Shaping a nanobody against a Rikenellaceae transcriptional regulator

The surface this nanobody covers combines the target's N-terminal tail, a pair of strands with their flanking loops, and the side of a helix. The target is a predicted transcriptional regulator from Rikenellaceae, or possibly one domain of it. Every structure and outcome here reflects how a computer model sees the interface, and none comes from an experiment.

Target sequence: MNTKITELTRGEEEIMQILWRLGDAVVNDIIARTDEPHPKYTTVATFLKILENKGFVSHTAEGKSHRYFPLIGREEYARGVMSSMLSSYFDGSLAQLVSFFSRHENISAREMDEILEIMRNAKK

Starting nanobody: QVQLQESGGGLVQAGGSLRLSCAASRSFPYIYASNWYRQPPGMQRELVATITSDGRTHYADSVKGRFTISRDRARNTVYLQMNSLKPEDTGVYYCNAKRLELFGIGQEDYWGQGTQVTVSS

Predicted complex (target, then binder):
Amino acid sequence: MNTKITELTRGEEEIMQILWRLGDAVVNDIIARTDEPHPKYTTVATFLKILENKGFVSHTAEGKSHRYFPLIGREEYARGVMSSMLSSYFDGSLAQLVSFFSRHENISAREMDEILEIMRNAKK
Amino acid sequence: QVQLQESGGGLVQAGGSLRLSCAASRSFPYIYASNWYRQPPGMQRELVATITSDGRTHYADSVKGRFTISRDRARNTVYLQMNSLKPEDTGVYYCNAKRLELFGIGQEDYWGQGTQVTVSS
């Protein structure tokens, strides 16, 4: 049994974003980086435990405290989210995603040229 | 299906060294972290060392300076070099790989079967 459902809630993602900026942290360092009003210590500790159970965070002992660090990198997580969205809403087709944005967003000619250039340089 | 296999455990005298290997049965992408855990006799499993895909390493305080985690991507193998071994390092050592699902954000854990390390005085 190797697969878990791992979608992050908004609060969990906020904690991950802070950890990615800090590299590693104790709970109070994380609290200091949240927007006011700051969450309670126990709230952040609970999110960290959830993130550990999801396999995205681990810790080492530091005296009587835990020092938490992200196991997954920000880009790696983002790629997973984008892949999931692509699969769920666009049949796994990047072309469908681009078509969707071209119909529903004001994409400038300059932006379109940049996208095409990026694709040409990355792949044929 | 990918499987992890540990090797390199055994009996060693205090002060000695061992090198554990954790080989994957084939290459598999999107491993974001590899870990070594150990379970001392009668105790809970504890994290020993982590190496992340971007090269960050983390160690339990009890092993810092004595143990080194490393990775050979070409051989699909993660190593734990254990120097200056102490009787307290005795336990079953497990490797673990954490992966994101290929087409989503489903998280997967892969575990080896464990290898016994026994450090005698």
């Amino acid at each position: 049994m190797n697969t878990k459902i791992t979608e992050l809630t908004r609060g969990e993602e906020e904690i991950m974003q802070i950890l990615w900026r800090l590299g590693d942290a104790v709970v109070n360092d994380i609290i200091a980086r949240t927007d006011e009003p700051h969450p309670k210590y126990t709230t952040v500790a609970t999110f960290l435990k959830i993130l550990e159970n999801k396999g995205f965070v681990s810790h080492t002992a530091e005296g009587k405290s835990h020092r938490y660090f992200p196991l997954i990198g920000r880009e790696e997580y983002a790629r997973g989210v984008m892949s999931s969205m692509l699969s769920s809403y666009f049949d796994g087709s990047l072309a469908q995603l681009v078509s969707f944005f071209s119909r529903h967003e004001n994409i400038s000619a300059r932006e379109m040229d940049e996208i095409l250039e990026i694709m040409r340089n990355a792949k044929k | 299906q990918v499987q992890l296999q540990e090797s390199g455990g055994g009996l060693v005298q205090a002060g000695g060294s061992l090198r554990l290997s954790c080989a994957a049965s084939r290459s598999f992408p999107y491993i974001y972290a590899s870990n070594w855990y150990r379970q001392p006799p009668g105790m809970q499993r504890e994290l020993v060392a982590t190496i992340t895909s971007d090269g960050r390493t983390h160690y339990a305080d009890s092993v810092k300076g004595r143990f080194t985690i490393s990775r050979d991507r070409a051989r699909n193998t993660v190593y734990l070099q254990m120097n200056s071994l102490k009787p307290e390092d005795t336990g079953v050592y497990y490797c673990n790989a954490k992966r994101l699902e290929l087409f989503g954000i489903g998280q997967e854990d892969y575990w080896g079967q464990g290898t016994q390390v026994t450090v005698s005085s």

Residues are numbered sequentially along each chain, not by an antibody scheme. At the start, the binder's CDR1 and CDR2 lie mostly against the target's F69 to E76, while CDR3 reaches along the tail. Each trial mutates the binder and is compared with the working design, the best one so far.

What does F103->R do in CDR3? Predicted affinity rises, and the variant becomes the working design. The phenylalanine only grazes the target's helix at S83, S84 and S87, and the arginine has no lasting contact. The contacts do not explain the gain, though a charged side chain may suit an exposed spot better than an aromatic ring.

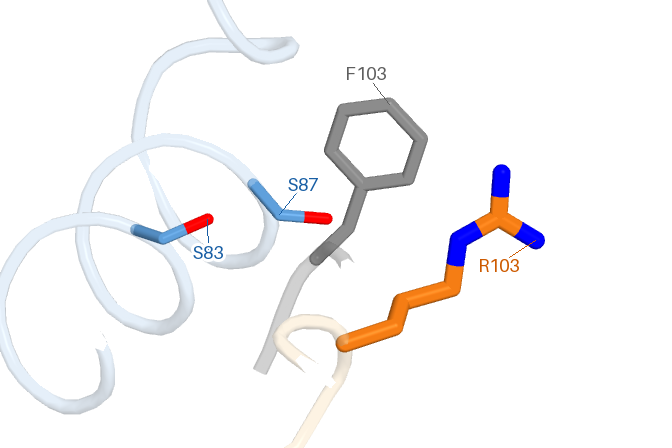
F103->R near the target's S83 and S87, with the old side chain gray, the new one orange and target residues blue. The close-ups each come from a single predicted structure, whose polar contacts are dashed; the text follows the consensus of the predictions, so the two can differ.

What about A33->F in CDR1 with S53->Y in CDR2? Predicted binding is much weaker, and the model cannot place the binder reliably. Beforehand, A33 rests against the target's L71 and S53 hydrogen-bonds to its E76. Two aromatic rings may overcrowd places that hold small side chains, but either mutation could be responsible.

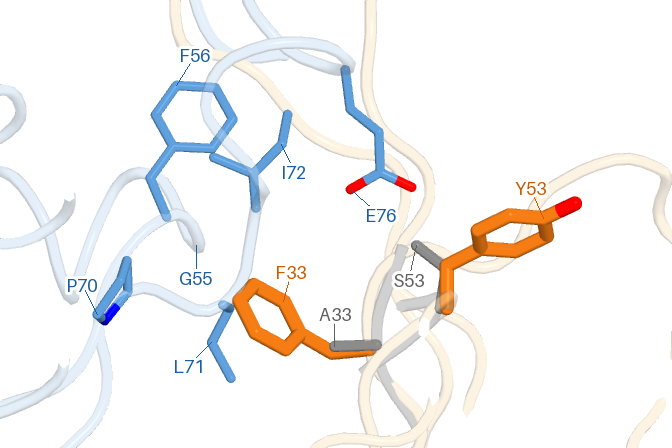
S53->Y and A33->F laid onto the earlier pose, near the target's F56, L71, I72 and E76.

How does R56->S fare in CDR2? The modelled interaction gets weaker. Arginine donates a hydrogen bond to the backbone of the target's P70, whereas serine keeps no regular contact. The short side chain probably cannot span the gap.

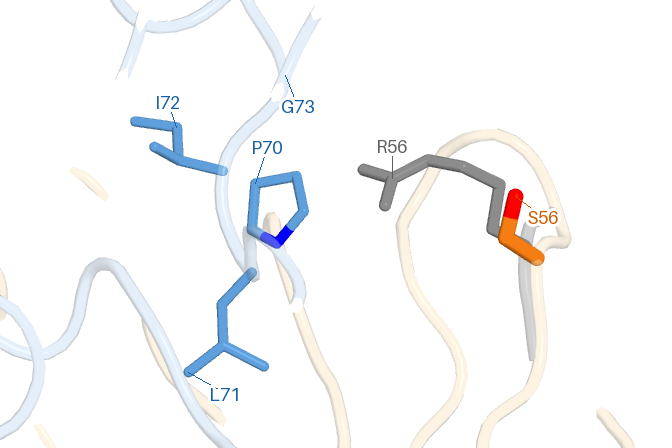
R56->S beside the target's P70, L71, I72 and G73.

What follows from Y32->T in CDR1 and D109->H in CDR3? Predicted affinity falls sharply, and no dependable binding position emerges. The tyrosine hydrogen-bonds to the backbone of the target's G55 and lies against F56, L71 and I72, while D109 only skims M1 and N2. Losing the ring is the likelier cause, although the trial does not separate the two.

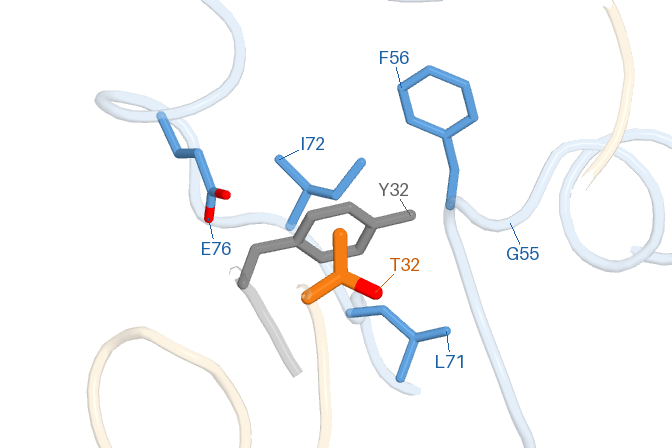
Y32->T among the target's G55, F56, L71, I72 and E76.

Where do T52->Q, Y59->P and D109->F lead together? The variant comes out far behind in the prediction. Binder position 52 trades packing on the target's L71 for a hydrogen bond to the P70 backbone, and R56 loses its own bond there. Positions 59 and 109 stay at the fringe, but the binder's Q107 shifts its hydrogen bond from the target's K4 backbone to that of K54. Proline might also distort the strand leaving CDR2, so the cause remains open.

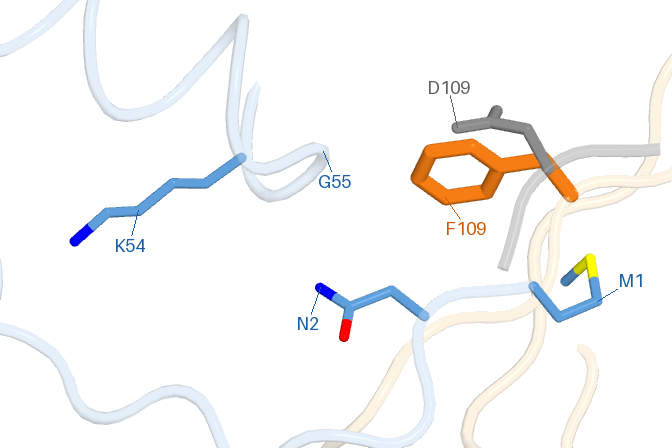
D109->F near the target's M1, N2, K54 and G55.

What if two CDR3 neighbors swap, with I105->G and G106->I? Predicted binding is stronger, and both mutations enter the working design. I105 gives up packing against the target's E7, Y77, V81 and S84, and the glycine instead forms a backbone-to-backbone hydrogen bond with I5. Position 106, previously just brushing the tail, now leans on N2. The binder's L100 also gains the target's I5, L102 gains R79, and the R103 backbone bonds to S87, while Q107 loses its backbone bond to K4. The loop seems to settle along the tail in a new register, an effect of the pair together.

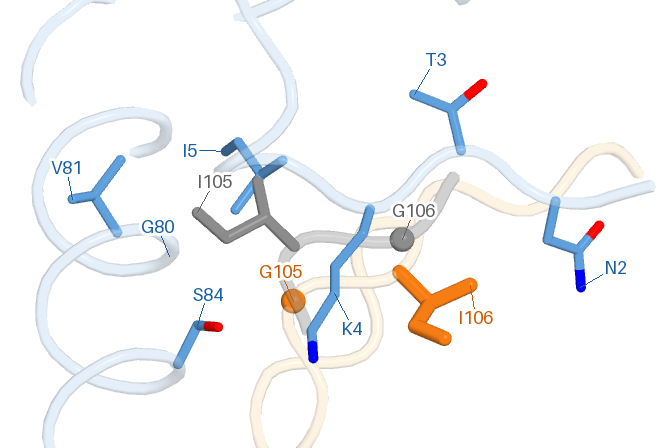
I105->G and G106->I with the target's N2 to I5, G80, V81 and S84.

Does Q107->I in CDR3 make a difference? Predicted affinity stays about the same, and the glutamine is kept. Both residues pair their backbone with the target's T3 and touch F56, which suggests that this backbone bond needs no particular side chain. Elsewhere, the binder's I106 gains packing on the target's K4, while the hydrogen bonds from R56 and R103 drop out at no clear net cost.

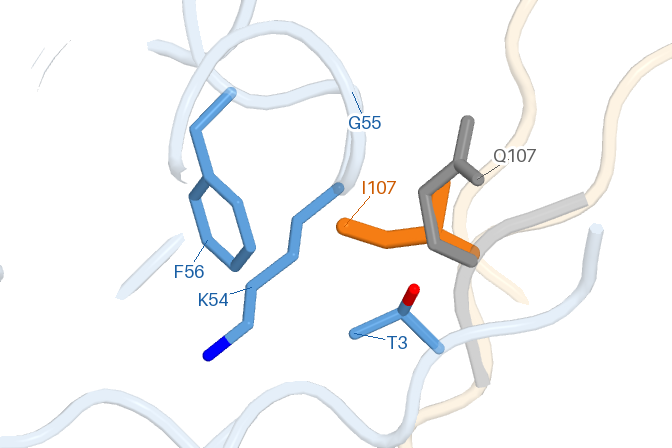
Q107->I beside the target's T3, K54, G55 and F56.

And if Q107->I comes with K98->M and G104->T, all in CDR3? The modelled interaction gets stronger, and all three are carried forward. K98 lies against the target's G55 and L71, whereas the methionine meets M1, which the binder's D109 now touches too. T104 only grazes the target's K4, and I107 keeps the T3 and F56 contacts. Since Q107->I is neutral alone, the gain presumably needs at least one of the others. A nonpolar pairing of the two methionines is a plausible contributor.

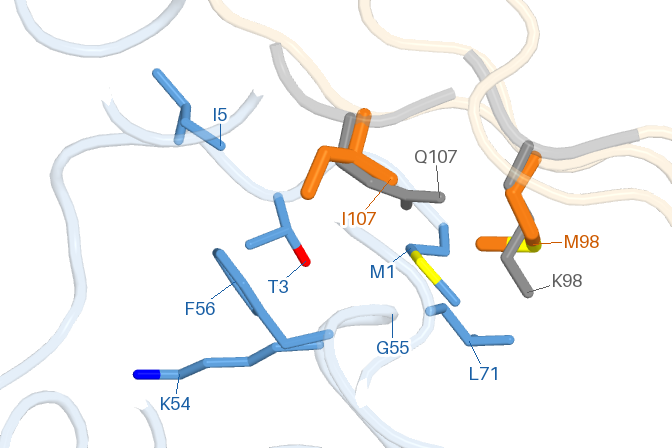
Q107->I and K98->M with the target's M1, T3, I5, F56 and L71.

What happens with Y32->V, R56->I and L100->W, one in each CDR? Predicted binding is far weaker, with no trustworthy arrangement of the complex. Valine and isoleucine cannot supply the side-chain hydrogen bonds that Y32 and R56 make to the target's G55 and P70. Tryptophan may also be too bulky where leucine meets the target's I5. Any of these could contribute.

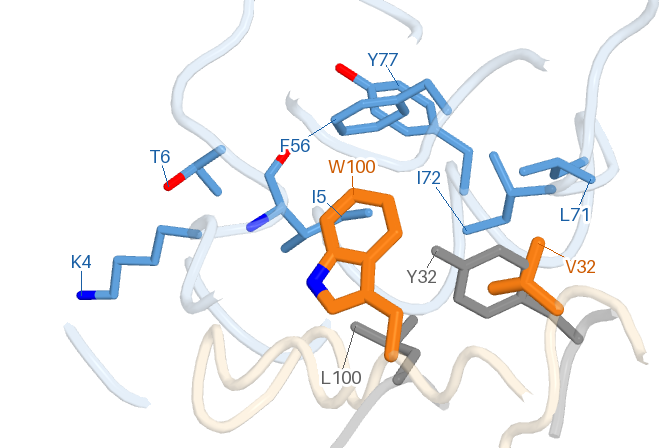
Y32->V and L100->W laid onto the earlier pose, near the target's I5, F56, L71 and I72.

How about Y32->F with T50->G in CDR2? Predicted affinity falls a long way. Phenylalanine still covers the target's L71 and I72, but without the hydroxyl it makes no bond to G55, and the E76 contact goes too. Glycine gives up the threonine's packing on the target's F69, and the binder's R56 lets go of P70. The ring alone may be insufficient at 32, but the loss at 50 could matter as much.

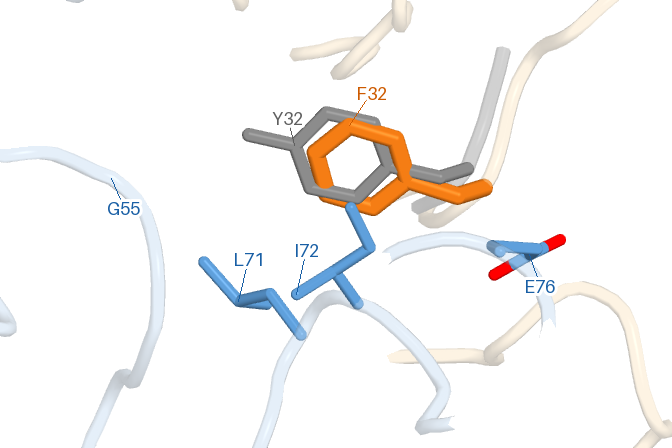
Y32->F with the target's G55, L71, I72 and E76.

Does the extra carbon of D109->E matter? The prediction is essentially level, so aspartate stays. Glutamate still rests on the target's M1 but lacks the hydrogen bond to its backbone. That bond, at the very end of the chain, appears to be worth little.

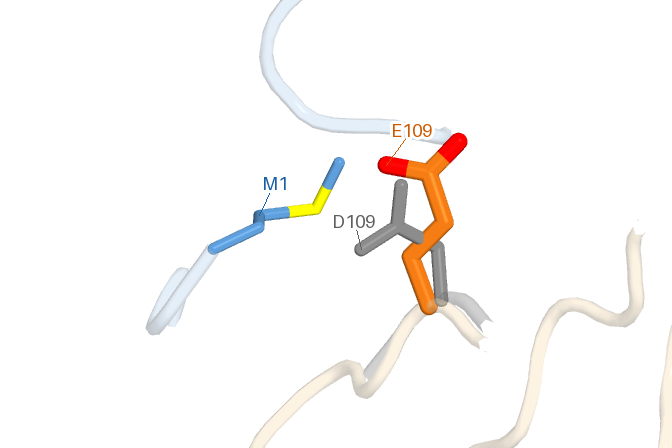
D109->E next to the target's M1.

What do L100->N and I107->K bring to CDR3? This pair comes out behind in the prediction. Asparagine loses the leucine's contact with the target's I5. Lysine leaves T3 and F56 to bond with the N53 backbone and lie along K54. The binder's M98 also loses the target's M1, and L102 its bond to S83. Two polar replacements for greasy side chains seem to draw the loop off the tail, though their shares are unknown.

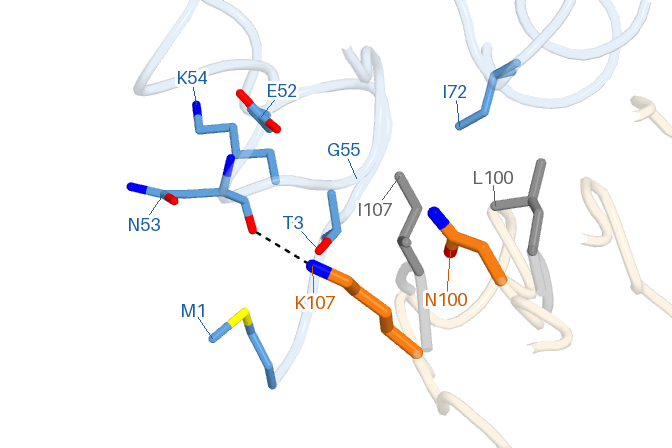
I107->K and L100->N near the target's T3, N53, K54, G55 and I72.

What does I107->P do on its own? Predicted binding is weaker. Proline still packs against the target's F56, but the backbone hydrogen bond to T3 disappears. Proline has no amide hydrogen and restricts the chain, so the lost pairing is the likely cause. Added packing by the binder's L102 and I106 does not make up for it.

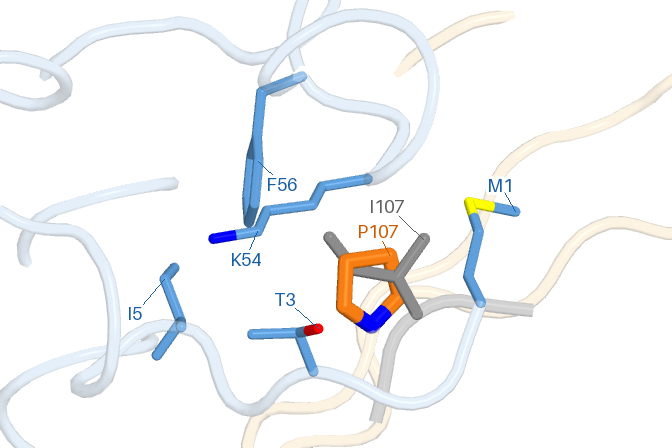
I107->P with the target's M1, T3, I5, K54 and F56.

Is there anything in L102->I, further back along CDR3? The modelled interaction is about unchanged, and leucine remains. Both residues hydrogen-bond through their backbone to the target's S83. Isoleucine adds some packing on that serine, with no evident benefit.

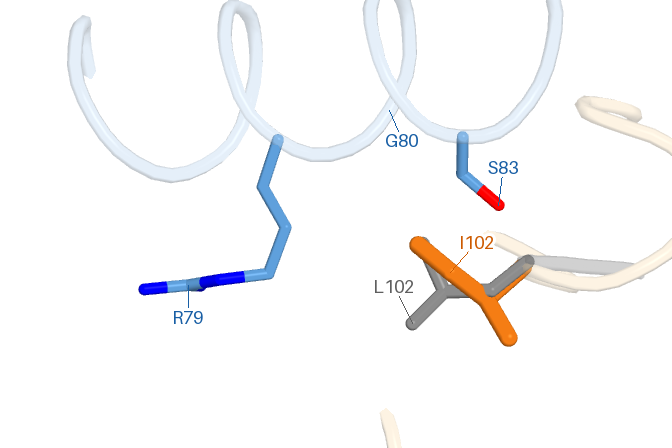
L102->I beside the target's R79, G80 and S83.

What comes of Y30->E in CDR1 with T52->S in CDR2? Predicted affinity falls. Y30 has no persistent contact in the working design, and the glutamate just reaches the target's E76. Threonine and serine alike only skim the target's P70 and L71. The contacts say little here, though bringing one acid toward another may be unfavorable.

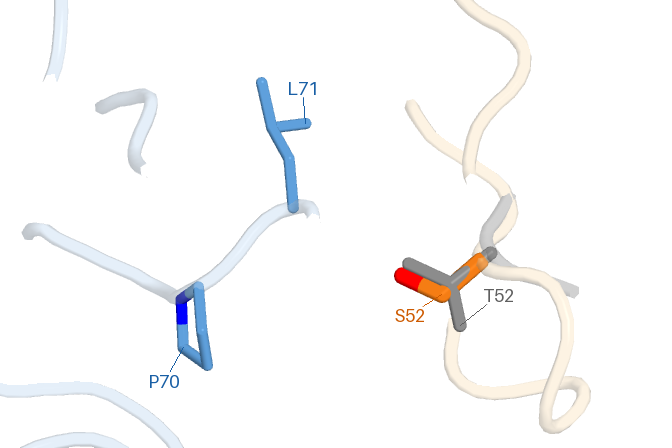
T52->S near the target's P70 and L71.

How do S53->E and D54->L play out in CDR2? The modelled interaction gets weaker. Serine's hydrogen bond to the target's E76 gives way to two negative charges side by side. Leucine loses the aspartate's slight touch on the target's G73, and the binder's R56 loses its bond to P70. Repulsion is a reasonable explanation, although S53->E is not isolated.

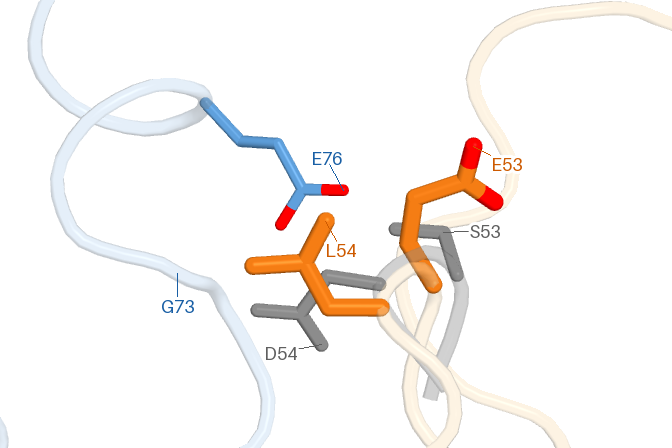
S53->E and D54->L with the target's G73 and E76.

And S53->E alongside L102->A and I107->N? The variant finishes well behind in the prediction, a large loss. E53 again crowds the target's E76, and A102 no longer bonds to S83. N107 keeps the backbone pairing with T3 but exchanges packing on F56 for a hydrogen bond to the K54 backbone. Keeping the T3 bond is evidently not enough to offset the combined changes.

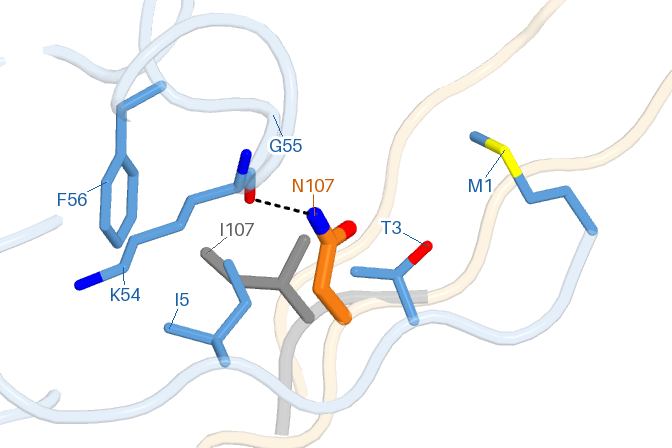
I107->N with the target's M1, T3, I5, K54, G55 and F56.

What about Y32->F, Y59->D and D109->T? Predicted binding is weaker. F32 again keeps the target's L71 and I72 but loses G55 and E76, and the binder's R56 again loses P70. Position 59 still barely reaches the target's T60, while T109 leaves M1. The missing hydroxyl is a recurring suspect, but position 32 is never changed alone.

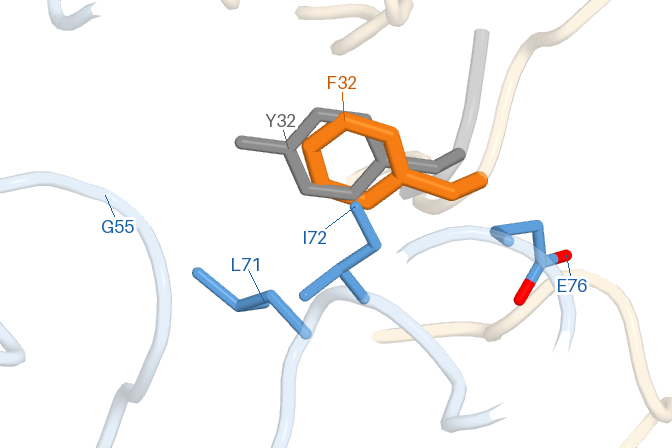
Y32->F beside the target's G55, L71, I72 and E76.

The best design overall is therefore the one from the eighth trial, carrying K98->M, F103->R, G104->T, I105->G, G106->I and Q107->I. Its predicted binding is much stronger than that of the start, and the model places its interface with confidence.

Final nanobody: QVQLQESGGGLVQAGGSLRLSCAASRSFPYIYASNWYRQPPGMQRELVATITSDGRTHYADSVKGRFTISRDRARNTVYLQMNSLKPEDTGVYYCNAMRLELRTGIIEDYWGQGTQVTVSS

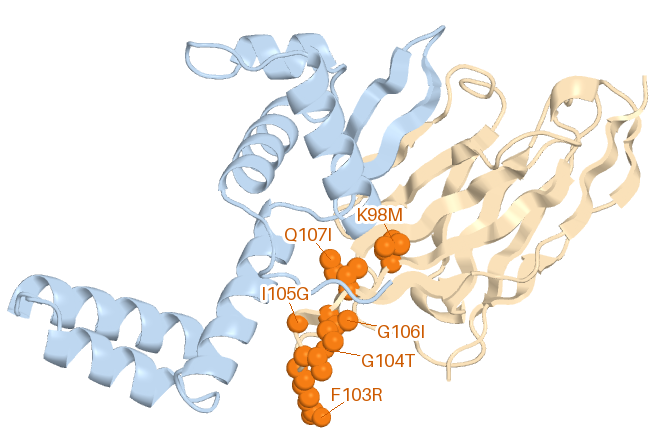
The final complex, with the target pale blue, the binder pale orange and side chains that differ from the start as orange spheres.

So what does this target want? Around its F69, L71 and I72, the predictions favor keeping the binder's existing fit: tyrosine at 32 for both packing and a hydrogen bond to G55, a small residue at 33, and T50, H58 and the framework's L47 against F69. They favor a small hydrogen-bond donor at 53 facing the target's E76, and a long one at 56 reaching the P70 backbone.

Along the target's tail, the predictions favor a CDR3 that pairs backbone to backbone, through G105 with I5 and through position 107 with T3. Nonpolar side chains at binder positions 98, 100, 106 and 107 lie against the target's M1, I5, N2 and F56 respectively. Arginine is preferred to phenylalanine at 103, and conservative changes at 102 and 109 are tolerated.

The predictions argue directly against proline at 107 and serine at 56. With less certainty, because those mutations come in groups, they also argue against replacing Y32, adding bulk at 33 or 53, making 100 polar, and placing an acid near the target's E76.